Editing a minibinder against a potassium channel RCK domain

A methionine stands out from one strand of the target, with hydrophobic side chains from the binder's first strand and helix gathered around it. The target is the RCK N-terminal domain of human calcium-activated potassium channel subunit alpha-1, and the binder is a 67-residue minibinder. All structures and outcomes here are computed rather than measured, so real binding may differ.

Target sequence: SGHVVVCIFGDVSSALIGLRNLVMPLRASNFHYHELKHIVFVGSIEYLKREWETLHNFPKVSILPGTPLSRADLRAVNINLCDMCVILSANQNNIDDTSLQDKECILASLNIKSMQFDDSIGVLQANSQGFTPPGMDRSSPDNSP

Starting binder: MSRRRIKNLFVIRPDGTVIVYDRERDEAETMRVEGSPERILRAAGRAAAILLKGPPSFERIVEEFRR

The predicted pose of the binder on its target:
Amino acid sequence: SGHVVVCIFGDVSSALIGLRNLVMPLRASNFHYHELKHIVFVGSIEYLKREWETLHNFPKVSILPGTPLSRADLRAVNINLCDMCVILSANQNNIDDTSLQDKECILASLNIKSMQFDDSIGVLQANSQGFTPPGMDRSSPDNSP
Amino acid sequence: MSRRRIKNLFVIRPDGTVIVYDRERDEAETMRVEGSPERILRAAGRAAAILLKGPPSFERIVEEFRR
């Protein structure tokens, strides 16, 4: 429905990255209340409850406790209907572990792309998960009844 | 089509790398963004706000991360 989904990786030990900074431009005074798009954060409750201390002050902001790696959680926030998805990580270690920190963001982006990214519907959907997408009609060359 | 699709996907990595995906062109731009996580998140918020106000060009969205 044109909402914004924010996928955030973090845990109880992660330092807060300050999610209010993402929200502030979307809640600027030049937006009327009825124009505001819903913003849904998907991530661990342990991280998000700490960010919530500032986030709860904004209208139309909500949390879905879960993981951006779960297709069920992404379906619960209607990822297919959003206009924008932001993938973030608060999991910061020393610089030697940078490749491990990126794994979560890469996997989430691939997961979302497989659910959303398909301008060539037959090619990606036919091979990506071993499922045939509903509505594919290759047995009839005419307009499907 | 019965389903809507994400127009832009932003991936903000811990090292400050930002990937902006443009669905219509099937292309991604990768950039290194200098600044604090606070600045980068504010840029993402501004980019999202621009998208919600109208159909922006891909270049306009990328520019918000370069300010």
């Amino acid at each position: 429905s044109g909402h914004v989904v924010v996928c955030i990786f973090g845990d109880v030990s992660s330092a807060l990255i300050g999610l209010r900074n993402l929200v502030m431009p979307l809640r600027a005074s030049n937006f009327h209340y009825h124009e505001l798009k819903h913003i849904v954060f998907v991530g661990s409750i342990e991280y998000l409850k700490r960010e919530w201390e500032t986030l709860h002050n904004f209208p139309k902001v909500s949390i879905l406790p879960g993981t951006p790696l779960s297709r069920a959680d992404l379906r619960a926030v209607n990822i297919n209907l959003c206009d924008m998805c932001v993938i973030l990580s608060a999991n910061q270690n020393n610089i030697d572990d940078t490749s491990l920190q990126d794994k979560e963001c890469i996997l989430a982006s691939l997961n979302i792309k497989s659910m959303q990214f398909d301008d060539s519907i037959g090619v990606l959907q036919a091979n990506s998960q071993g499922f045939t997408p509903p509505g594919m009609d290759r047995s009839s060359p005419d307009n499907s009844p | 089509m019965s389903r809507r699709r994400i127009k832009n996907l932003f991936v903000i990595r811990p090292d400050g790398t930002v990937i902006v995906y443009d669905r219509e062109r099937d292309e991604a731009e990768t950039m290194r963004v200098e600044g604090s996580p606070e600045r980068i998140l504010r840029a993402a918020g501004r980019a999202a706000a621009i998208l919600l106000k109208g159909p922006p060009s891909f270049e306009r969205i990328v520019e918000e991360f370069r300010r």

The binder's first strand pairs with target Cys85 and Ile87 through backbone hydrogen bonds, while its helix covers target Leu22, Pro25 and Leu26. Every edit is to the binder, and each mutant is built from, and compared with, the best design so far.

The takeaway for p.Leu9Val is that predicted binding holds steady. The shorter strand residue keeps target Ile87 but loses Cys85, suggesting that this side-chain contact is dispensable. Leucine stays.

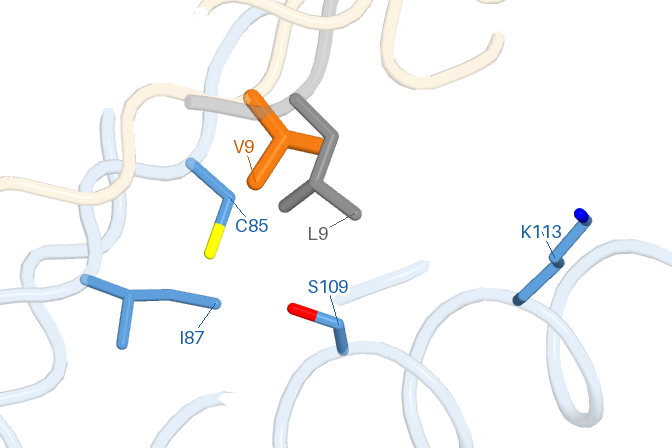
The p.Leu9Val edit near target Cys85 and Ile87, with the old side chain gray, the new one orange and target residues blue. These views use one predicted model apiece and draw its polar contacts as dashes; the discussion ignores those that don't recur across predictions.

Swapping in p.Arg13His is expected to leave an equally good binder. At the strand's end, a salt bridge to target Asp102 becomes a hydrogen bond, and histidine also touches target Cys105. A polar partner may suffice here, but the edit is not kept.

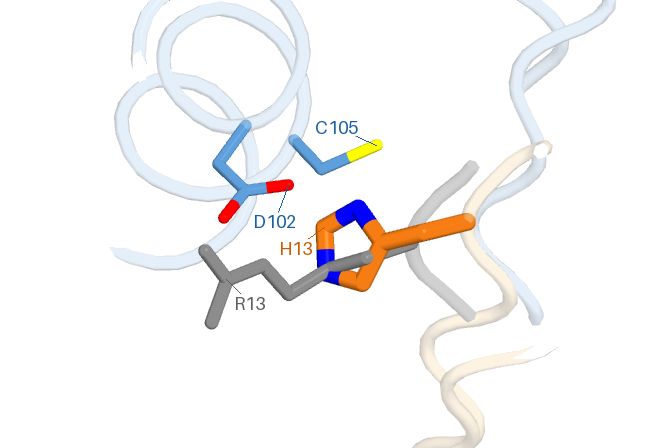
The p.Arg13His edit with target Asp102 and Cys105.

In summary, p.Gly45Phe is a large predicted setback. Binder Gly45 lies where the helix grazes target Leu22, Pro25 and Leu26, and the mutant cannot be placed reliably on the target. There is probably no room for a ring.

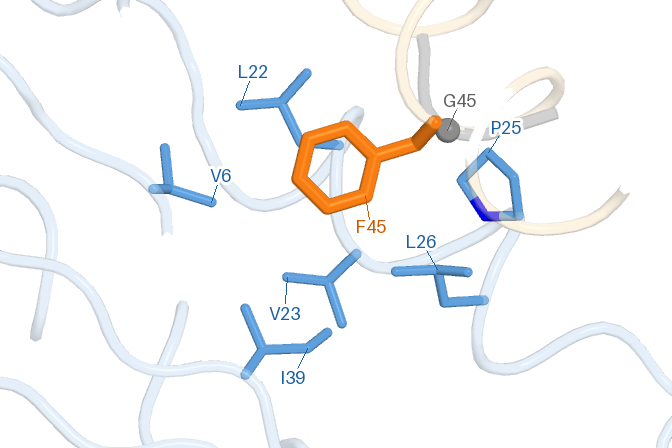
The p.Gly45Phe edit with target Leu22, Pro25 and Leu26.

As a result of p.Asp26Gly, predicted affinity holds. This third-strand position makes no lasting target contact with either residue, which may explain the indifference. Aspartate remains.

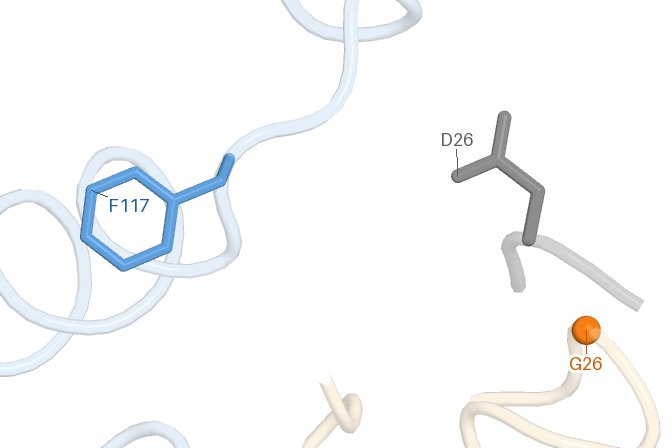
The p.Asp26Gly edit with target Phe117.

Should p.Asp26Gly and p.Ser57Asp be made together, recognition is expected to continue about unaltered. Loop position 57, like position 26, does not engage the target before or after. Neither edit is kept.

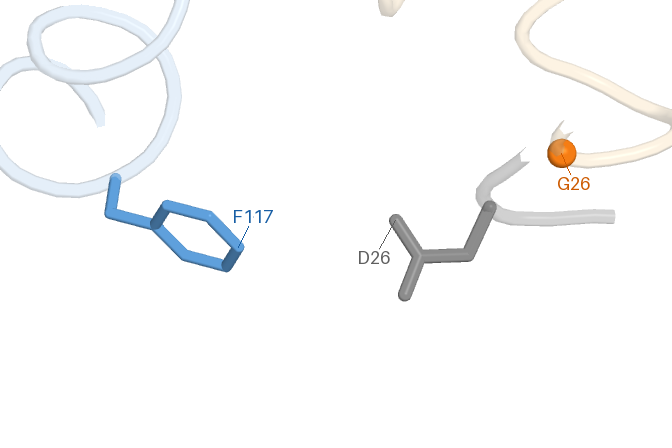
The p.Asp26Gly edit of this pair, with target Phe117.

Against the best design so far, the p.Val11Lys mutant's computed binding is judged equivalent. Lysine rests on target Ile87 as valine does, perhaps using the hydrocarbon part of its flexible side chain. The strand keeps its valine.

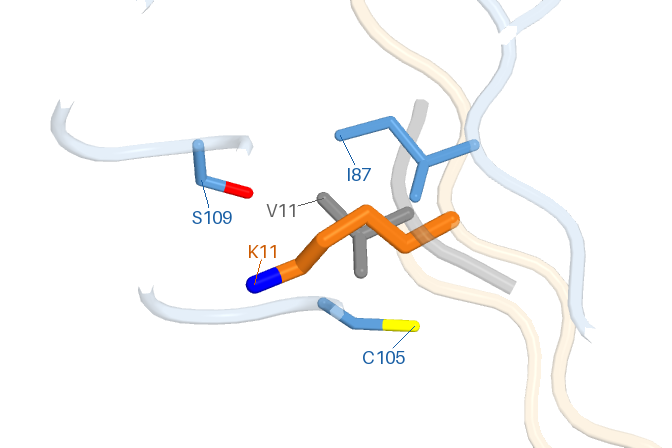
The p.Val11Lys edit with target Ile87, Cys105 and Ser109.

For p.Tyr21Asn, the takeaway is that modelled binding barely moves. On the second strand, tyrosine has no steady target partner and asparagine only brushes target Lys113, so little seems to be at stake. The edit is set aside.

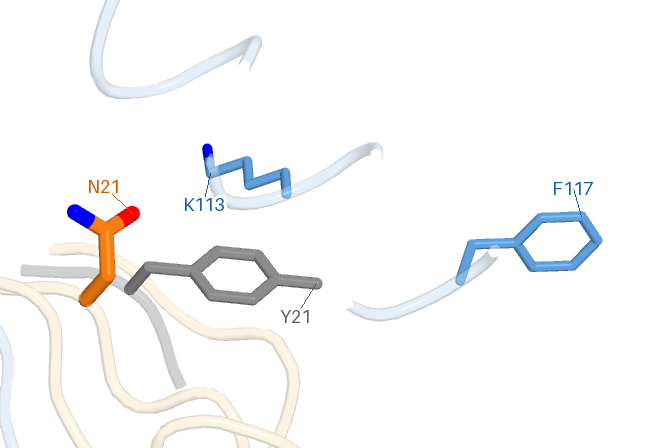
The p.Tyr21Asn edit with target Lys113 and Phe117.

Swapping in p.Asn8Tyr is predicted to give a stronger binder. Asparagine, at the start of the first strand, only skims target Asp83, Met84 and Cys85. Tyrosine lies against Met84, and its backbone hydrogen-bonds to those of Asp83 and Cys85. Aromatic rings suit methionine, and this packing plausibly steadies the strand pairing. The edit is carried forward.

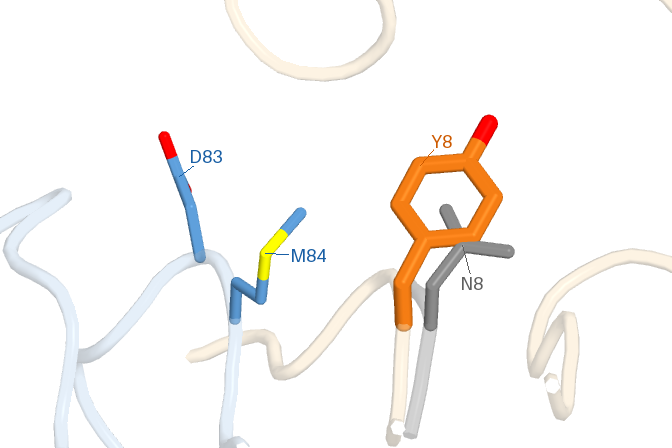
The p.Asn8Tyr edit with target Asp83 and Met84.

In short, p.Lys53Arg is a neutral change in the prediction. This helix position keeps its contact with target Phe31 and adds a salt bridge to target Glu35. Competition from water may leave that bridge worth little, and lysine stays.

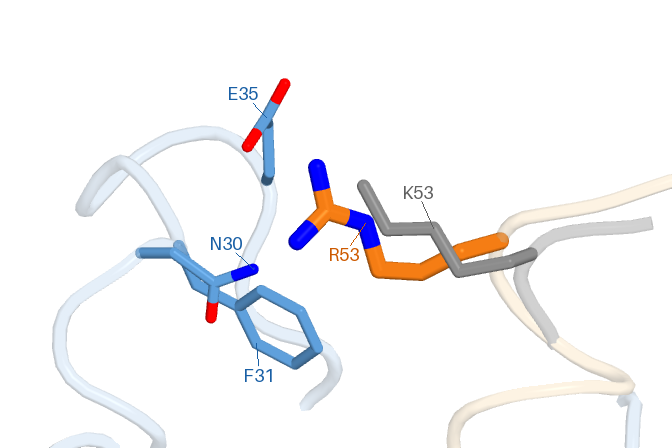
The p.Lys53Arg edit with target Asn30, Phe31 and Glu35.

As a result of p.Arg23Asp and p.Gly45Val, computed affinity falls steeply. Binder Arg23, in a loop, lightly touches target Gln116 beforehand, and no dependable bound arrangement emerges afterward. Crowding at position 45 would fit the phenylalanine result, though the charge reversal may contribute.

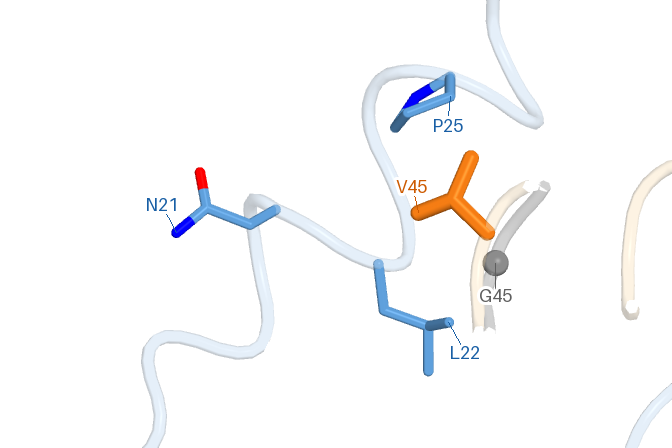
The p.Gly45Val edit with target Asn21, Leu22 and Pro25.

Should p.Asp15Ser be made, recognition is predicted to improve greatly. The loop aspartate hardly reaches target Thr98, whereas serine hydrogen-bonds to target Asp102 through both backbone and side chain. A small hydroxyl donor likely suits that carboxylate far better than another negative charge. Elsewhere, binder Arg4 gains a salt bridge to target Asp83. This mutant becomes the best design so far.

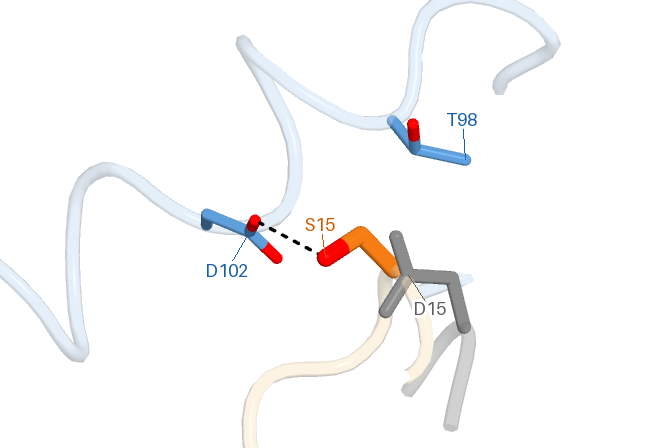
The p.Asp15Ser edit with target Thr98 and Asp102.

Compared with that design, the p.Val11Leu mutant's predicted binding is far worse. Leucine keeps target Ile87 and adds Cys105, but binder Leu9 loses target Ser109 and Lys113. Since lysine is tolerated in the earlier background, length alone is an unlikely cause. Leucine's branched end may fit poorly, though the contacts do not settle this.

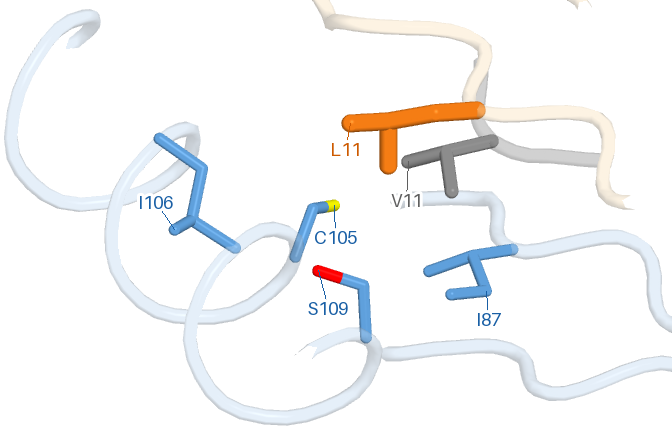
The p.Val11Leu edit with target Ile87, Cys105 and Ser109.

The takeaway for p.Leu41Gln with p.Leu52Tyr is that modelled binding deteriorates. Both helix residues gain hydrogen bonds, glutamine to target Ile17 and Gly18, and tyrosine to target Leu26, Arg27 and Lys37. However, they give up target Leu88 and Met84, respectively. The polar bonds may not repay the lost hydrophobic packing, and neither edit can be blamed alone.

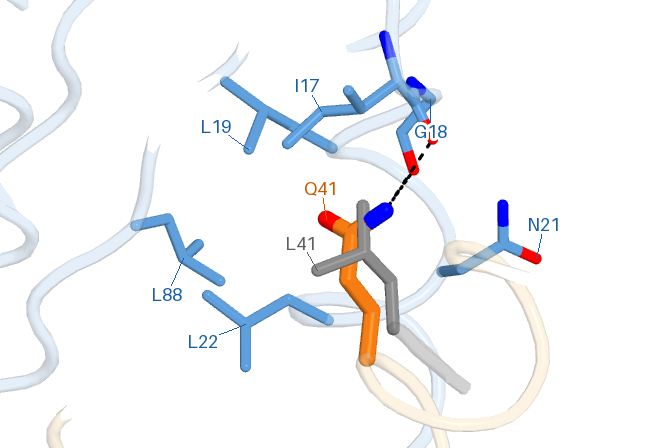
The p.Leu41Gln edit with target Ile17, Gly18 and Leu88.

Swapping in p.Lys53Leu is expected to leave a weaker binder. Lysine here just grazes target Asn30, while leucine contacts target Phe31 and Lys37. That local gain does not explain the result, although the distant bridge from binder Arg4 to target Asp83 also disappears.

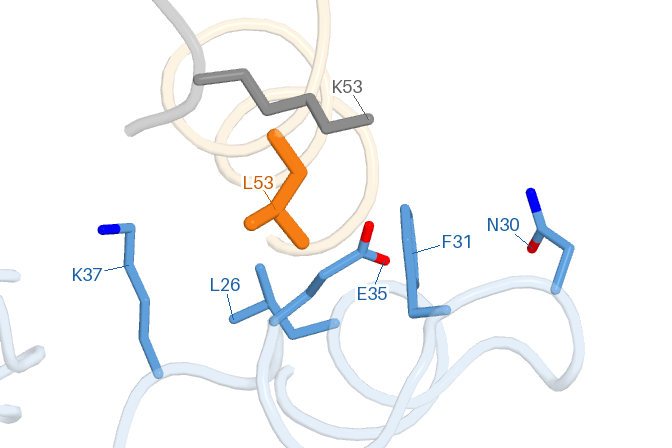
The p.Lys53Leu edit with target Asn30, Phe31 and Lys37.

Taken together, p.Ile12Val and p.Arg13Leu are a predicted setback. Valine preserves the backbone bond to target Ile87 and the contact with Leu88. Leucine stays against target Asp102 but loses Ile106. A nonpolar group beside a carboxylate is a plausible cost, but the smaller valine could also matter.

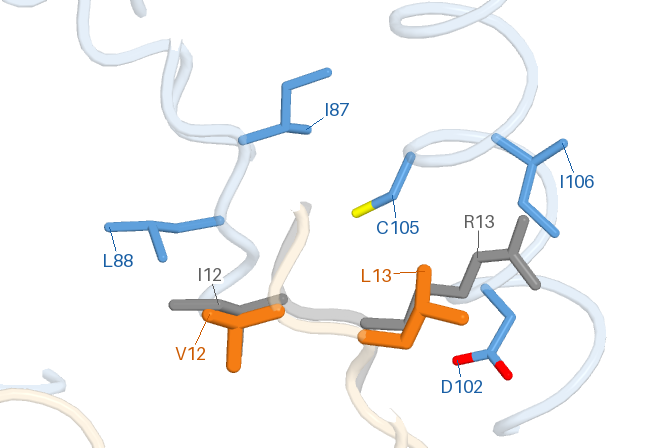
The p.Ile12Val and p.Arg13Leu edits with target Ile87, Leu88, Asp102 and Ile106.

As a result of p.Pro14Tyr and p.Arg42His, predicted affinity decreases sharply. The loop proline nestles among target Ser89, Gln92, Gln101 and Asp102, whereas tyrosine meets Asn93 and Thr98. On the helix, position 42 trades a hydrogen bond to target Asn21 for contact with Pro25. The whole binder shifts, and either edit could be responsible.

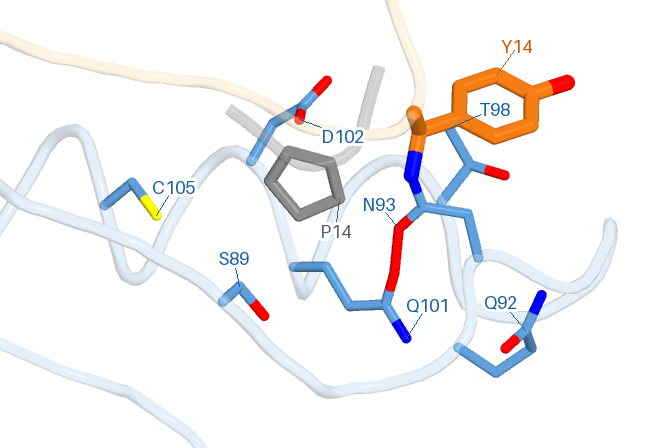
The p.Pro14Tyr edit with target Ser89, Asn93, Thr98 and Asp102.

Should p.Arg4Thr and p.Arg5Tyr be made, recognition is expected to deteriorate severely. In the N-terminal loop, threonine still touches target Asp83 but cannot form the salt bridge. Tyrosine hydrogen-bonds to target Ser120, replacing an arginine with only glancing contacts. Losing positive charge near Asp83 may hurt, but the two edits are not separated.

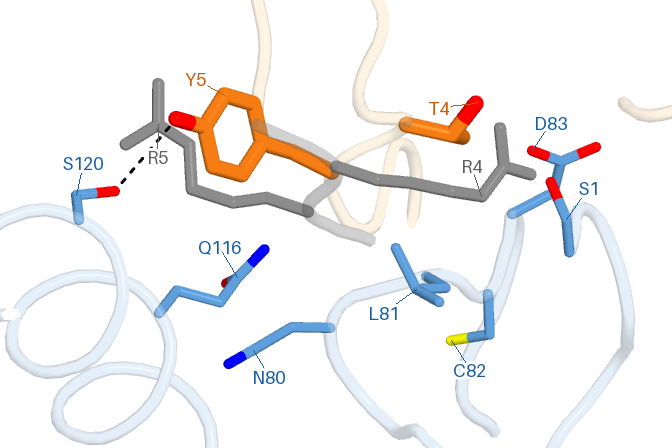
The p.Arg4Thr and p.Arg5Tyr edits with target Asp83 and Ser120.

Set against the best design so far, the mutant with p.Ile6Met and p.Leu41Ile has slightly better computed binding. In the loop, methionine keeps target Cys82 and Gln116, though not the backbone hydrogen bond to the latter, and exchanges Ile79 for Ile112. On the helix, isoleucine keeps target Leu88 and trades Ile17 and Asn21 for Leu22. Either may refine the hydrophobic fit, and both are kept.

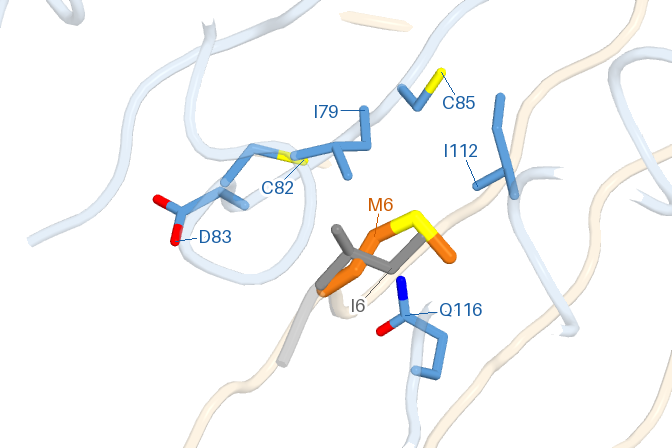
The p.Ile6Met edit with target Ile79, Cys82, Ile112 and Gln116.

The overall best design combines p.Ile6Met, p.Asn8Tyr, p.Asp15Ser and p.Leu41Ile. Its interface is modelled with confidence, and its predicted binding is far better than that of the starting binder.

Final binder: MSRRRMKYLFVIRPSGTVIVYDRERDEAETMRVEGSPERIIRAAGRAAAILLKGPPSFERIVEEFRR

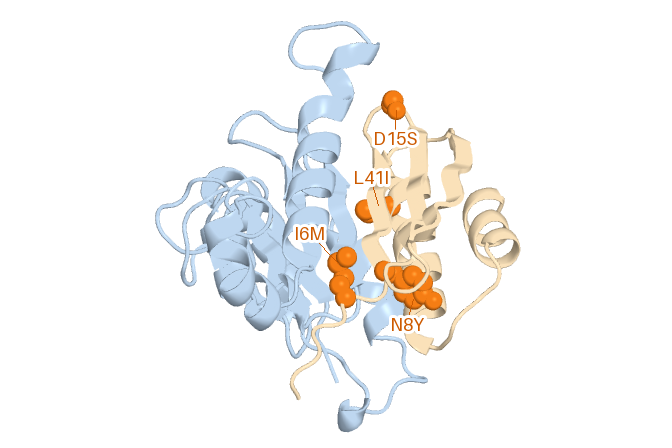
The whole final complex, with the target pale blue, the binder pale orange and side chains that differ from the start as orange spheres.

The predictions favor a binder whose residues 7 to 12 pair with target Asp83 to Ile87, with tyrosine at position 8 against target Met84 and a compact valine rather than leucine at 11. Near target Asp102, they favor arginine or histidine at 13 and serine rather than an acid at 15. Paired edits suggest, less firmly, keeping the arginines at 4, 5 and 42, proline at 14, and hydrophobic side chains at 6, 12, 41 and 52. The helix fares best with glycine at 45 and a basic residue at 53. Avoid adding bulk where that helix runs close to the target, or giving up hydrophobic packing merely to gain hydrogen bonds.